# An antibody Fv against the Aquibium DUF982 protein

An aspartate in one of the target's loops draws both antibody chains together, taking salt bridges from the heavy chain and hydrogen bonds from the light chain. The target is a DUF982 domain-containing protein from Aquibium, possibly just one domain of it. All structures and binding changes here are computed, not measured in the lab.

Target sequence: MAKEFEQAVVIDGPVGQVEVATARQAYDVLSDPAWPDRGPAHEEAVETALKVLDGHRSTVDAYDTFLRAAKEAGNLVE

Starting Fv: VH: EVQLQQSGAELVRPGASVKLSCTASGFTFTSYQMHWVKQRPEQGLEWIGRIYPKDDITRYAPKFQDKATITADTSSNTAYLQLSSLTSEDTAVYYCTRHQRRGGFRLDYWGQGTTLTVSS VL: DIQMTQTTSSLSASLGDRVTISCRASQDVYKFLNWYQQKPDGTVKLLIYYASNLQSGVPSRFSGSGSGTDYSLTISNLEQEDIATYFCQQSLQSPYTFGGGTKLEIK

Predicted starting complex, target first:
């Protein structure tokens, strides 16, 4: 079963908006070398997404940490 | 139309503090991050820091971590830059500017600049 | 910190010329590179974002290119109003550093 968020997070990417609805998608965009403005929230979001994909944390945790990483990076669409 | 109106020129003594303001109009203030940029005469632009007025989250260049404090007042749509322990090195023009993130981060509108002169 | 270098600090050209201003980053900035124009009166205007996207309201004679560490701003058909200083800025990672600027004069 896909590990889907209750609602998608939308971020501004360089070629348009990107919808992130799963822990896999969150991990993929966070791991892109072009993810802007990395800091502590980015680090936590990467770790949490990996733990969700391994079955050790909830998708709510990946959603929450991803939101904080997007706010840190300045690319969150609200 | 988007406008960023900055406070007027300041002449202050060394050791004092000053608070510069930047009042926004023409957009939803809480939807955009606001940045401050320093320019000394005949020098390039130096990024100071940013604030997201919605949640007051700030980030600073390491050089300005102990010099600058950035705040915002969402009731007046105003961002502030406070500079402490002023020295002649703080004599500069200070710009506020808006962070547009759609299609990539950029500073799409700039205030007119505020001249700060620190002299004995 | 990512250093941005504009090796040409000033440049003189004639009306109608094609001018290219260079900017080099100390590391890959993945096209997170913007160009700004500062007029002699101090007003600052965004020209190009994400290396090559033209900001709304900017004349089409302005263009940007580049990737990796090497970027450039091109002004075709130079006009009198283009007298200004041009700055690049990386927008990948704070502190969001600027190049030293290239002052353009028209002879």
């Amino acid at each position: 079963m896909a590990k889907e968020f209750e609602q998608a997070v939308v971020i501004d990417g360089p070629v348009g908006q990107v919808e992130v609805a799963t822990a896999r998608q969150a991990y993929d965009v966070l791991s892109d070398p072009a993810w802007p403005d990395r800091g502590p929230a980015h680090e936590e979001a990467v770790e949490t997404a990996l733990k969700v994909l391994d079955g050790h944390r909830s998708t709510v945790d990946a959603y929450d940490t991803f939101l904080r990483a997007a706010k840190e990076a300045g690319n969150l669409v609200e | 139309e988007v406008q960023l109106q900055q406070s007027g020129a300041e002449l202050v003594r060394p050791g004092a503090s000053v608070k510069l303001s930047c009042t926004a109009s023409g957009f939803t203030f809480t939807s955009y991050q606001m940045h401050w940029v320093k320019q000394r005469p005949e020098q390039g632009l130096e990024w100071i820091g940013r604030i997201y007025p919605k949640d007051d989250i700030t980030r600073y260049a390491p050089k300005f971590q102990d010099k600058a404090t950035i705040t915002a007042d969402t009731s007046s749509n105003t961002a502030y830059l406070q500079l402490s322990s002023l020295t002649s090195e703080d004599t500069a023009v200070y710009y506020c500017t808006r962070h547009q993130r759609r299609g990539g981060f950029r500073l799409d509108y700039w205030g007119q600049g505020t001249t700060l002169t620190v002299s004995s | 910190d990512i250093q941005m270098t504009q090796t040409t600090s000033s440049l003189s050209a004639s009306l109608g010329d094609r001018v290219t201003i260079s900017c080099r980053a100390s590391q890959d900035v993945y096209k997170f590179l913007n160009w700004y124009q500062q007029k002699p009166d101090g007003t600052v205007k965004l020209l190009i974002y994400y290396a090559s996207n033209l900001q709304s309201g900017v004349p089409s004679r302005f263009s940007g290119s580049g990737s990796g560490t090497d970027y450039s701003l091109t002004i075709s058909n130079l006009e009198q109003e283009d007298i200004a200083t041009y700055f690049c800025q990386q927008s990948l990672q704070s502190p969001y550093t600027f190049g030293g600027g290239t002052k353009l004069e028209i002879k």

Binder residues carry the prefix H: (heavy) or L: (light), and target residues carry none. Numbering is sequential along each chain and follows no antibody scheme.

The aspartate is Asp37. Its surroundings include a largely nonpolar stretch from Pro33 to Pro36, a loop at Pro14, and the acidic Asp12, Glu72 and Glu78. Each variant is made from, and compared with, the best design so far, called the incumbent.

## The rim at Pro33 and Ala34

Following H:G103Y and L:L92R, the binder is predicted to bind more weakly. In the incumbent, H:Gly103 of CDR-H3 grazes Asp12, Gly13 and Pro14, while L:Leu92 of CDR-L3 rests on Ala34 and shares a backbone hydrogen bond with Asp37. The variant has no reliable pose, so neither edit can be singled out.

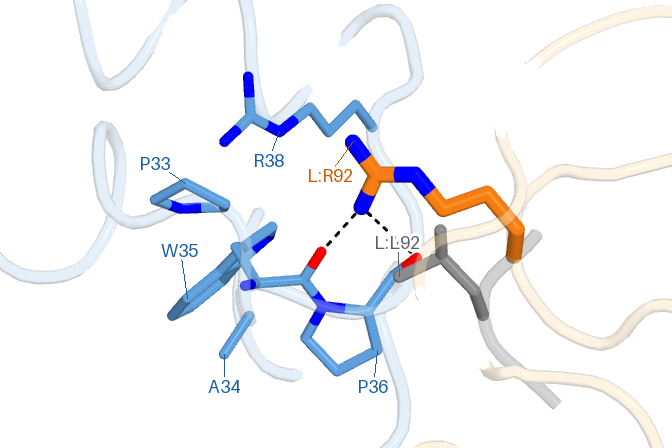
L:L92R near Pro33, Ala34 and Arg38, with the old side chain in gray, the new one in orange and target residues in blue. Here and below, any dashes link polar atoms that lie close in one sampled model; the description keeps to bonds found in a majority of the models.

Judged against the incumbent, the L:Y30R and L:F32Y variant has a looser predicted hold. Both original CDR-L1 rings lie against Ala34, and L:Tyr30 also covers Pro33. The new placement is uncertain, but a charged arginine may be a poor substitute for a ring on this nonpolar patch.

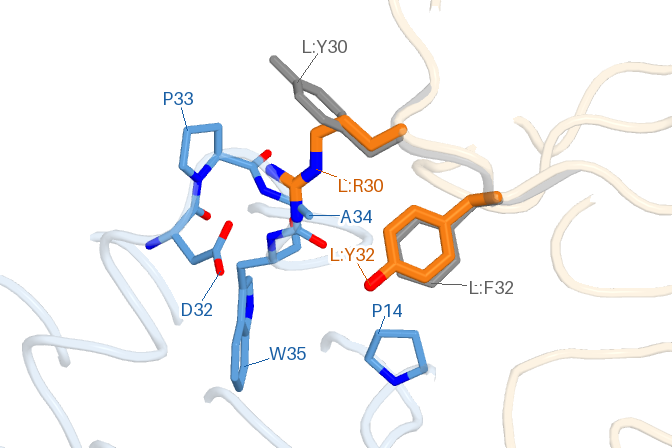
L:Y30R and L:F32Y, laid onto the earlier pose, near Pro33 and Ala34.

## The acidic side chains

Binding-wise, the H:Q33H and H:R59K variant is predicted to be about unchanged, and the incumbent stays. H:Gln33 in CDR-H1 brushes Lys71 and Gly74, and histidine brushes only Gly74. In CDR-H2, H:Arg59 forms salt bridges with Asp37 and Glu72, whereas lysine only just reaches Asp37. These particular bridges therefore seem dispensable.

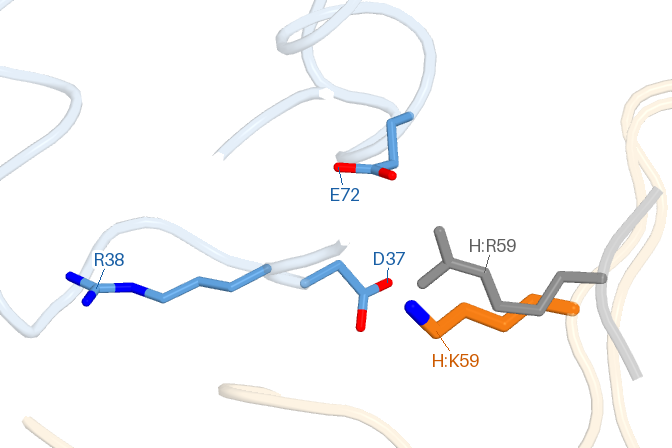
H:R59K beside Asp37, Arg38 and Glu72.

The predicted verdict on H:R101K with L:S94N is reduced binding. H:Arg101 lies against Asp12 and Asn75, pairs with the charge of Asp12 and hydrogen-bonds to the Leu76 backbone. L:Ser94 hydrogen-bonds to Asp37. No dependable pose emerges. Lysine may lack arginine's ability to serve several partners, or asparagine may fit poorly beside Asp37.

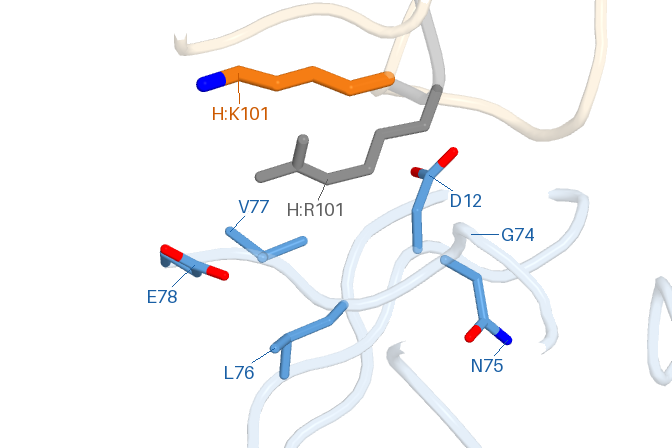
H:R101K among Asp12, Asn75 and Leu76.

With H:R59H and L:Y50W, computed affinity decreases. Histidine is shorter than arginine and usually neutral, so it is unlikely to pair with Asp37 as lysine or arginine can. Tryptophan enlarges the CDR-L2 ring that sits on Pro14. Either could matter, and the variant's pose is too uncertain to decide.

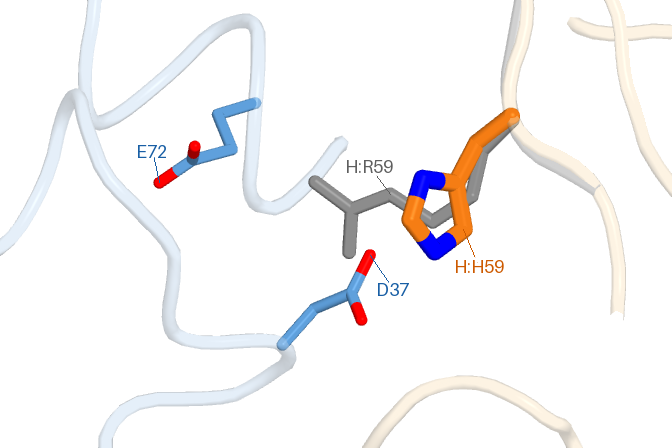
H:R59H, laid onto the earlier pose, near Asp37 and Glu72.

## The Ala34 to Asp37 loop and the flanks

Following H:Y32H, H:Q33H and L:F32Y, the binder is predicted to bind more strongly, and it becomes the incumbent. Neither new histidine touches the target steadily. L:Tyr32 keeps phenylalanine's contact with Ala34 and adds a hydrogen bond to that residue's backbone. Elsewhere, L:Leu92 slips off Ala34 and L:Ser94 loses a bond to Asp37. The new hydroxyl is a plausible source of the gain, though it is not tested alone.

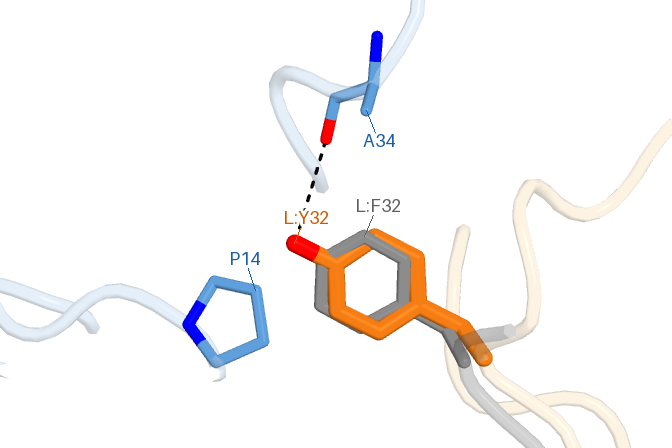
L:F32Y beside Pro14 and Ala34.

Against this incumbent, the L:Q93Y and L:Y96S variant has a far looser predicted hold. L:Gln93 lies against Asp37 and bonds to the Arg38 backbone, while L:Tyr96 both touches and hydrogen-bonds to Asp37. The variant cannot be placed reliably. Adding bulk at one position and shortening the hydroxyl's reach at the other probably disrupts the aspartate's cradle.

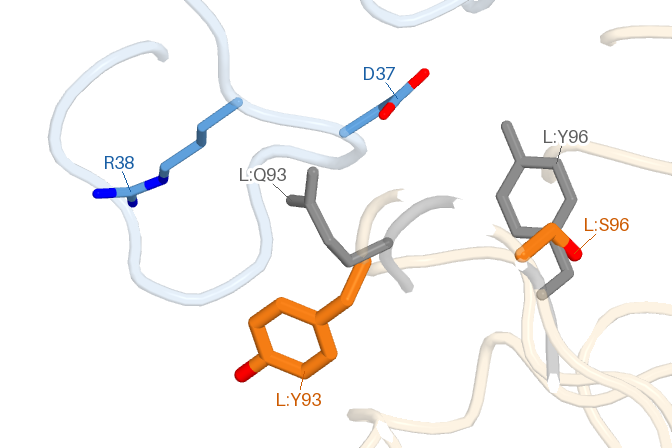
L:Q93Y and L:Y96S around Asp37 and Arg38.

In predicted binding, the H:K54V and H:G104I variant is severely impaired. Valine cannot make the salt bridge between H:Lys54 and Glu78. H:Gly104 has no steady contact, but a branched isoleucine could restrict the shape of CDR-H3. Without a trustworthy pose, both explanations remain open.

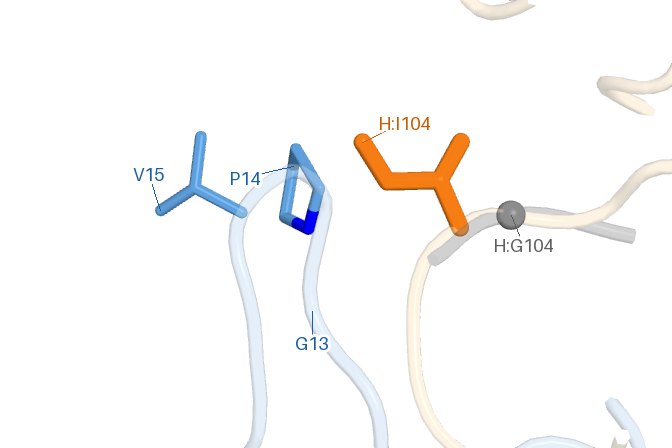
H:G104I near Gly13, Pro14 and Val15.

## The Pro14 loop and the surface around Gly74

The computed verdict on H:H99L with L:N53R is improved binding, and both edits are carried forward. Heavy position 99 makes no steady contact before or after. L:Asn53 in CDR-L2 makes none either, but the longer arginine reaches the Pro14 backbone with a hydrogen bond. H:His33 also settles on Gly74, H:Lys54 closes on Glu78 and H:Arg59 bonds to the Asp37 backbone, while L:Leu92 leaves Pro36. The arginine's reach may help, as may an indirect effect of the leucine on CDR-H3.

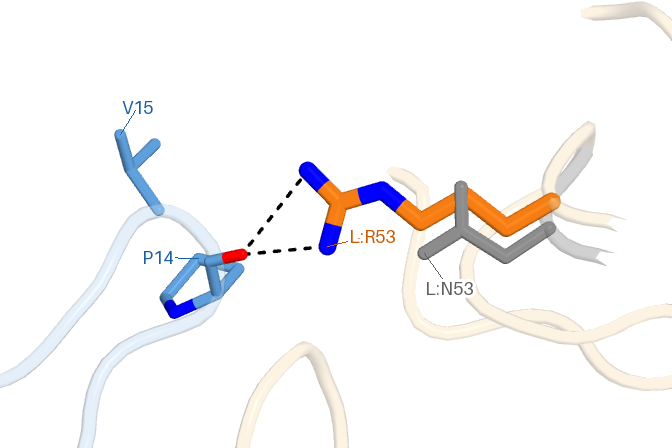
L:N53R beside Pro14 and Val15.

With H:F105L and L:Y32F, predicted affinity falls sharply. H:Phe105 spans Pro36, Gly74 and Asn75, and leucine retains only Pro36. L:Tyr32 touches the target only lightly in this incumbent's model, and phenylalanine rests on Ala34 but has no hydroxyl to offer. A new salt bridge from H:Asp55 to Lys71 does not compensate. The reduced coverage at heavy position 105 is a likely contributor, though the edits are not separated.

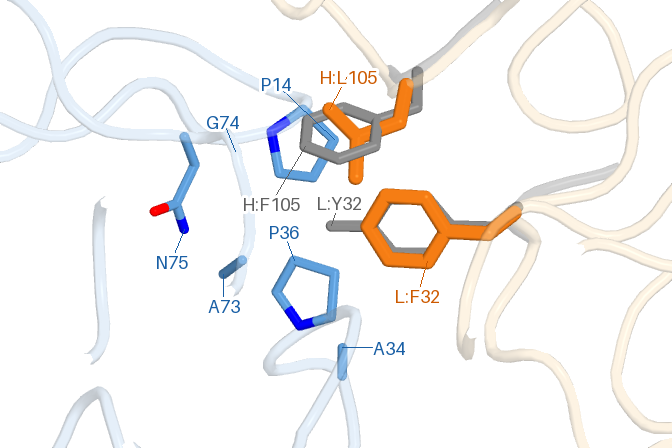
H:F105L and L:Y32F with Ala34, Pro36, Gly74 and Asn75.

Following H:D55E and L:Y30F, the binder is expected to bind more weakly. H:Asp55 sits near the like-charged Glu78, whereas glutamate forms a salt bridge with Lys71. Phenylalanine keeps the tyrosine's contacts with Pro33 and Ala34, and H:Tyr52 gains a hydrogen bond to Glu78. These changes look favorable, so the contacts do not explain the decline.

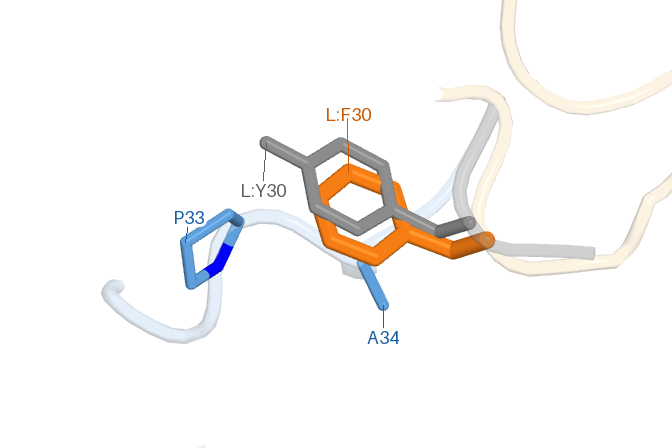
L:Y30F against Pro33 and Ala34.

## Asp37 and its neighbors

Judged against the incumbent, the H:R50Y and L:L92Y variant has a much looser predicted hold. H:Arg50 in CDR-H2 links two target segments, through a salt bridge to Asp37 and a hydrogen bond to the Glu72 backbone. Tyrosine removes that charge, and the other edit puts a rigid ring where L:Leu92 meets Ala34. No reliable pose results, but the missing charge is a reasonable suspect.

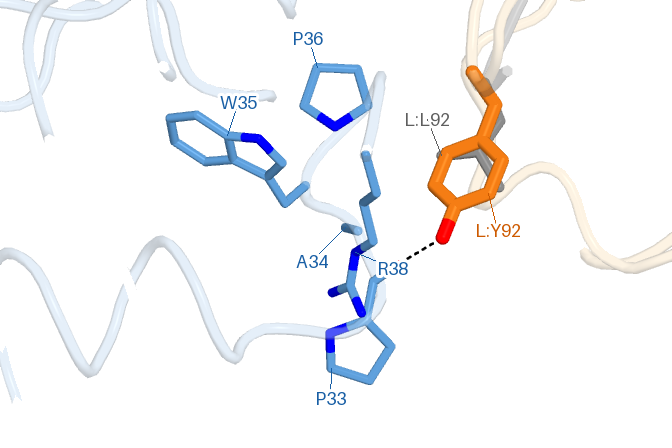
L:L92Y near Pro33, Ala34, Pro36 and Arg38.

Binding-wise, the H:H33F and L:Y30P variant is predicted to be impaired. Phenylalanine sits on Gly74 just as histidine does. Proline keeps the tyrosine's contact with Pro33 but not with Ala34. L:Leu92 also leaves Ala34, and the bonds from H:Arg59 to the Asp37 backbone and from H:Gly103 to Gly13 disappear, although H:Arg101 gains one to Gly74. These scattered changes suggest a shifted fit, perhaps because proline constrains CDR-L1.

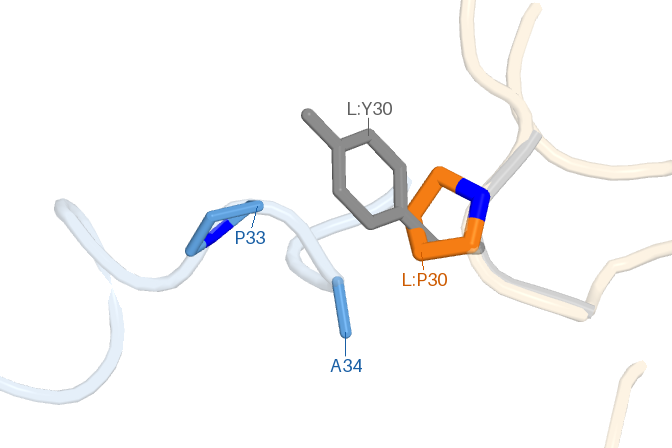
L:Y30P beside Pro33 and Ala34.

The predicted verdict on L:L92R alone is improved binding, making it the new incumbent. Arginine keeps the backbone hydrogen bond with Asp37 and trades leucine's contact with Ala34 for a hydrogen bond to the Pro33 backbone. That bond apparently outweighs the nearby positive charge of Arg38 and the lost packing of L:Tyr30 on Ala34 and H:Arg59 on Asp37. The same edit fared worse in the first variant, with a different partner and background.

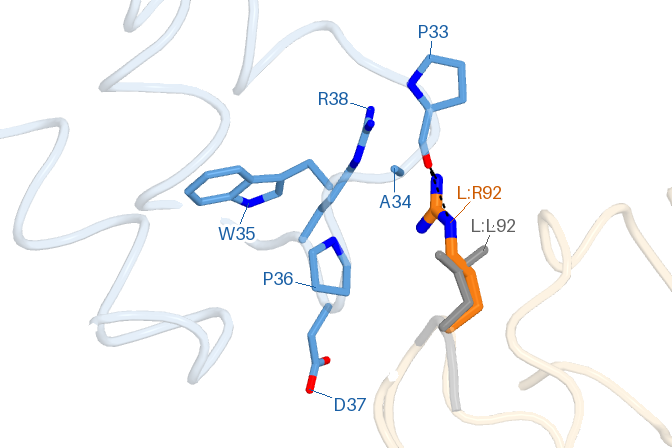
L:L92R with Pro33, Ala34, Asp37 and Arg38.

With H:R50H and L:S94R, computed affinity drops steeply. Histidine loses the hold of H:Arg50 on Asp37 and Glu72. L:Arg94 takes on similar duties, forming a salt bridge with Asp37 and bonding to the Glu72 and Ala73 backbones. However, L:Tyr96 loses its hydrogen bond to Asp37, H:His33 leaves Gly74 and H:Phe105 leaves Ala73. Supplying the charge from the other chain seems to disturb the surrounding fit.

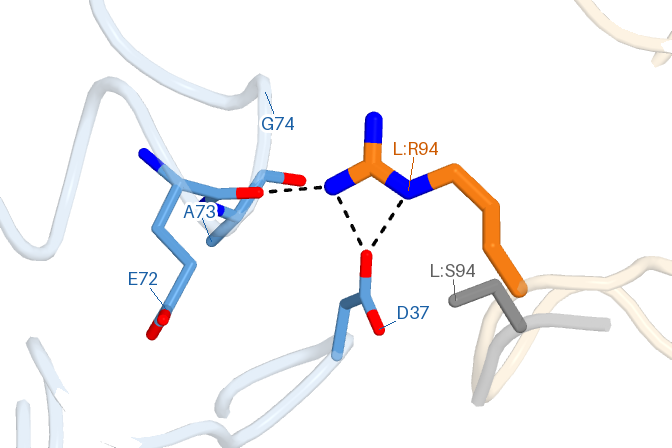
L:S94R with Asp37, Glu72 and Ala73.

## The Ala34 and Gly13 loops

Following L:Y32G, the binder is predicted to bind far more weakly. In the incumbent, L:Tyr32 covers Ala34 and Pro36 and hydrogen-bonds to the Ala34 backbone. Glycine makes no steady contact, and L:Tyr96 also stops packing against Asp37. This single edit shows that the position matters, most likely because a ring fills the space against the loop.

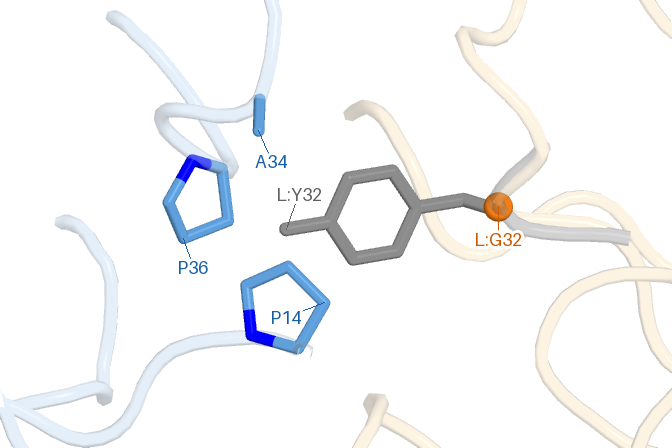
L:Y32G near Pro14, Ala34 and Pro36.

Judged against the incumbent, the H:R59K and H:G103Y variant has a firmer predicted hold, and both edits are kept. Lysine retains the salt bridge to Asp37 but gives up arginine's bond to the Glu72 backbone. Tyrosine preserves glycine's backbone hydrogen bond with Gly13 and adds packing on Val15 and Gly16, while neighboring H:Arg102 gains a salt bridge to Asp12. Since H:R59K was part of a neutral variant earlier, tyrosine is the likelier contributor, though it is not isolated. H:G103Y and L:L92R now coexist despite their poor result on the starting design, which suggests that their value depends on the other edits.

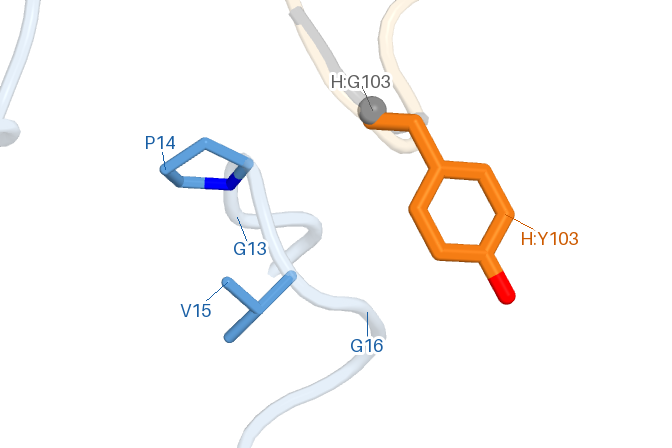
H:G103Y along Gly13, Pro14, Val15 and Gly16.

## What the target asks of a binder

This last incumbent is the best design overall, with a confidently modelled interface and far stronger predicted binding than the start. It carries H:Y32H, H:Q33H, H:R59K, H:H99L, H:G103Y, L:F32Y, L:N53R and L:L92R.

Final Fv: VH: EVQLQQSGAELVRPGASVKLSCTASGFTFTSHHMHWVKQRPEQGLEWIGRIYPKDDITKYAPKFQDKATITADTSSNTAYLQLSSLTSEDTAVYYCTRLQRRYGFRLDYWGQGTTLTVSS VL: DIQMTQTTSSLSASLGDRVTISCRASQDVYKYLNWYQQKPDGTVKLLIYYASRLQSGVPSRFSGSGSGTDYSLTISNLEQEDIATYFCQQSRQSPYTFGGGTKLEIK

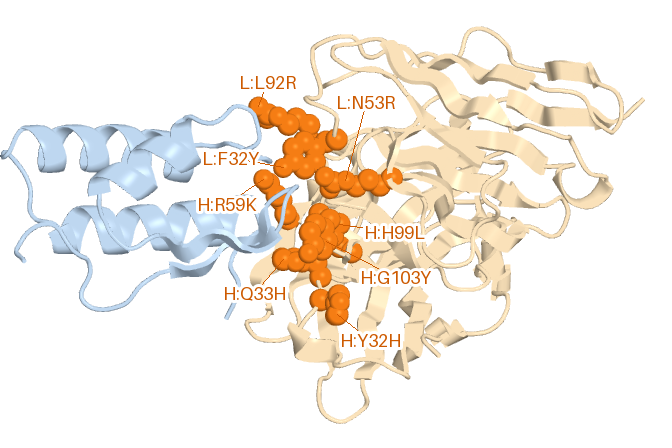
The final complex, with the target in pale blue, the binder in pale orange and the side chains that differ from the start as orange spheres.

The predictions favor surrounding Asp37 with positive charges and hydrogen-bond donors: H:Arg50, lysine or arginine at heavy position 59, and L:Gln93, L:Ser94 and L:Tyr96. The outlying acids are also met by basic side chains, Asp12 by H:Arg101 and H:Arg102, and Glu78 by H:Lys54.

The proline- and glycine-rich loops appear to suit aromatic rings, with L:Tyr32 on Ala34 and Pro36, L:Tyr30 on Pro33, L:Tyr50 on Pro14, H:Tyr103 on Val15 and Gly16, and H:Phe105 between Pro36 and Gly74. At the edges, the models favor long donors that reach exposed backbone, as L:Arg92 does at Pro33 and L:Arg53 at Pro14.

The clearest thing to avoid is removing the ring at light position 32. Paired edits also argue against replacing H:Arg50, remodelling the CDR-L3 cradle around Asp37, shrinking H:Phe105, or giving up H:Lys54 together with H:Gly104. An added salt bridge is not enough by itself, since the variants that gain one to Lys71 are both predicted to bind more weakly.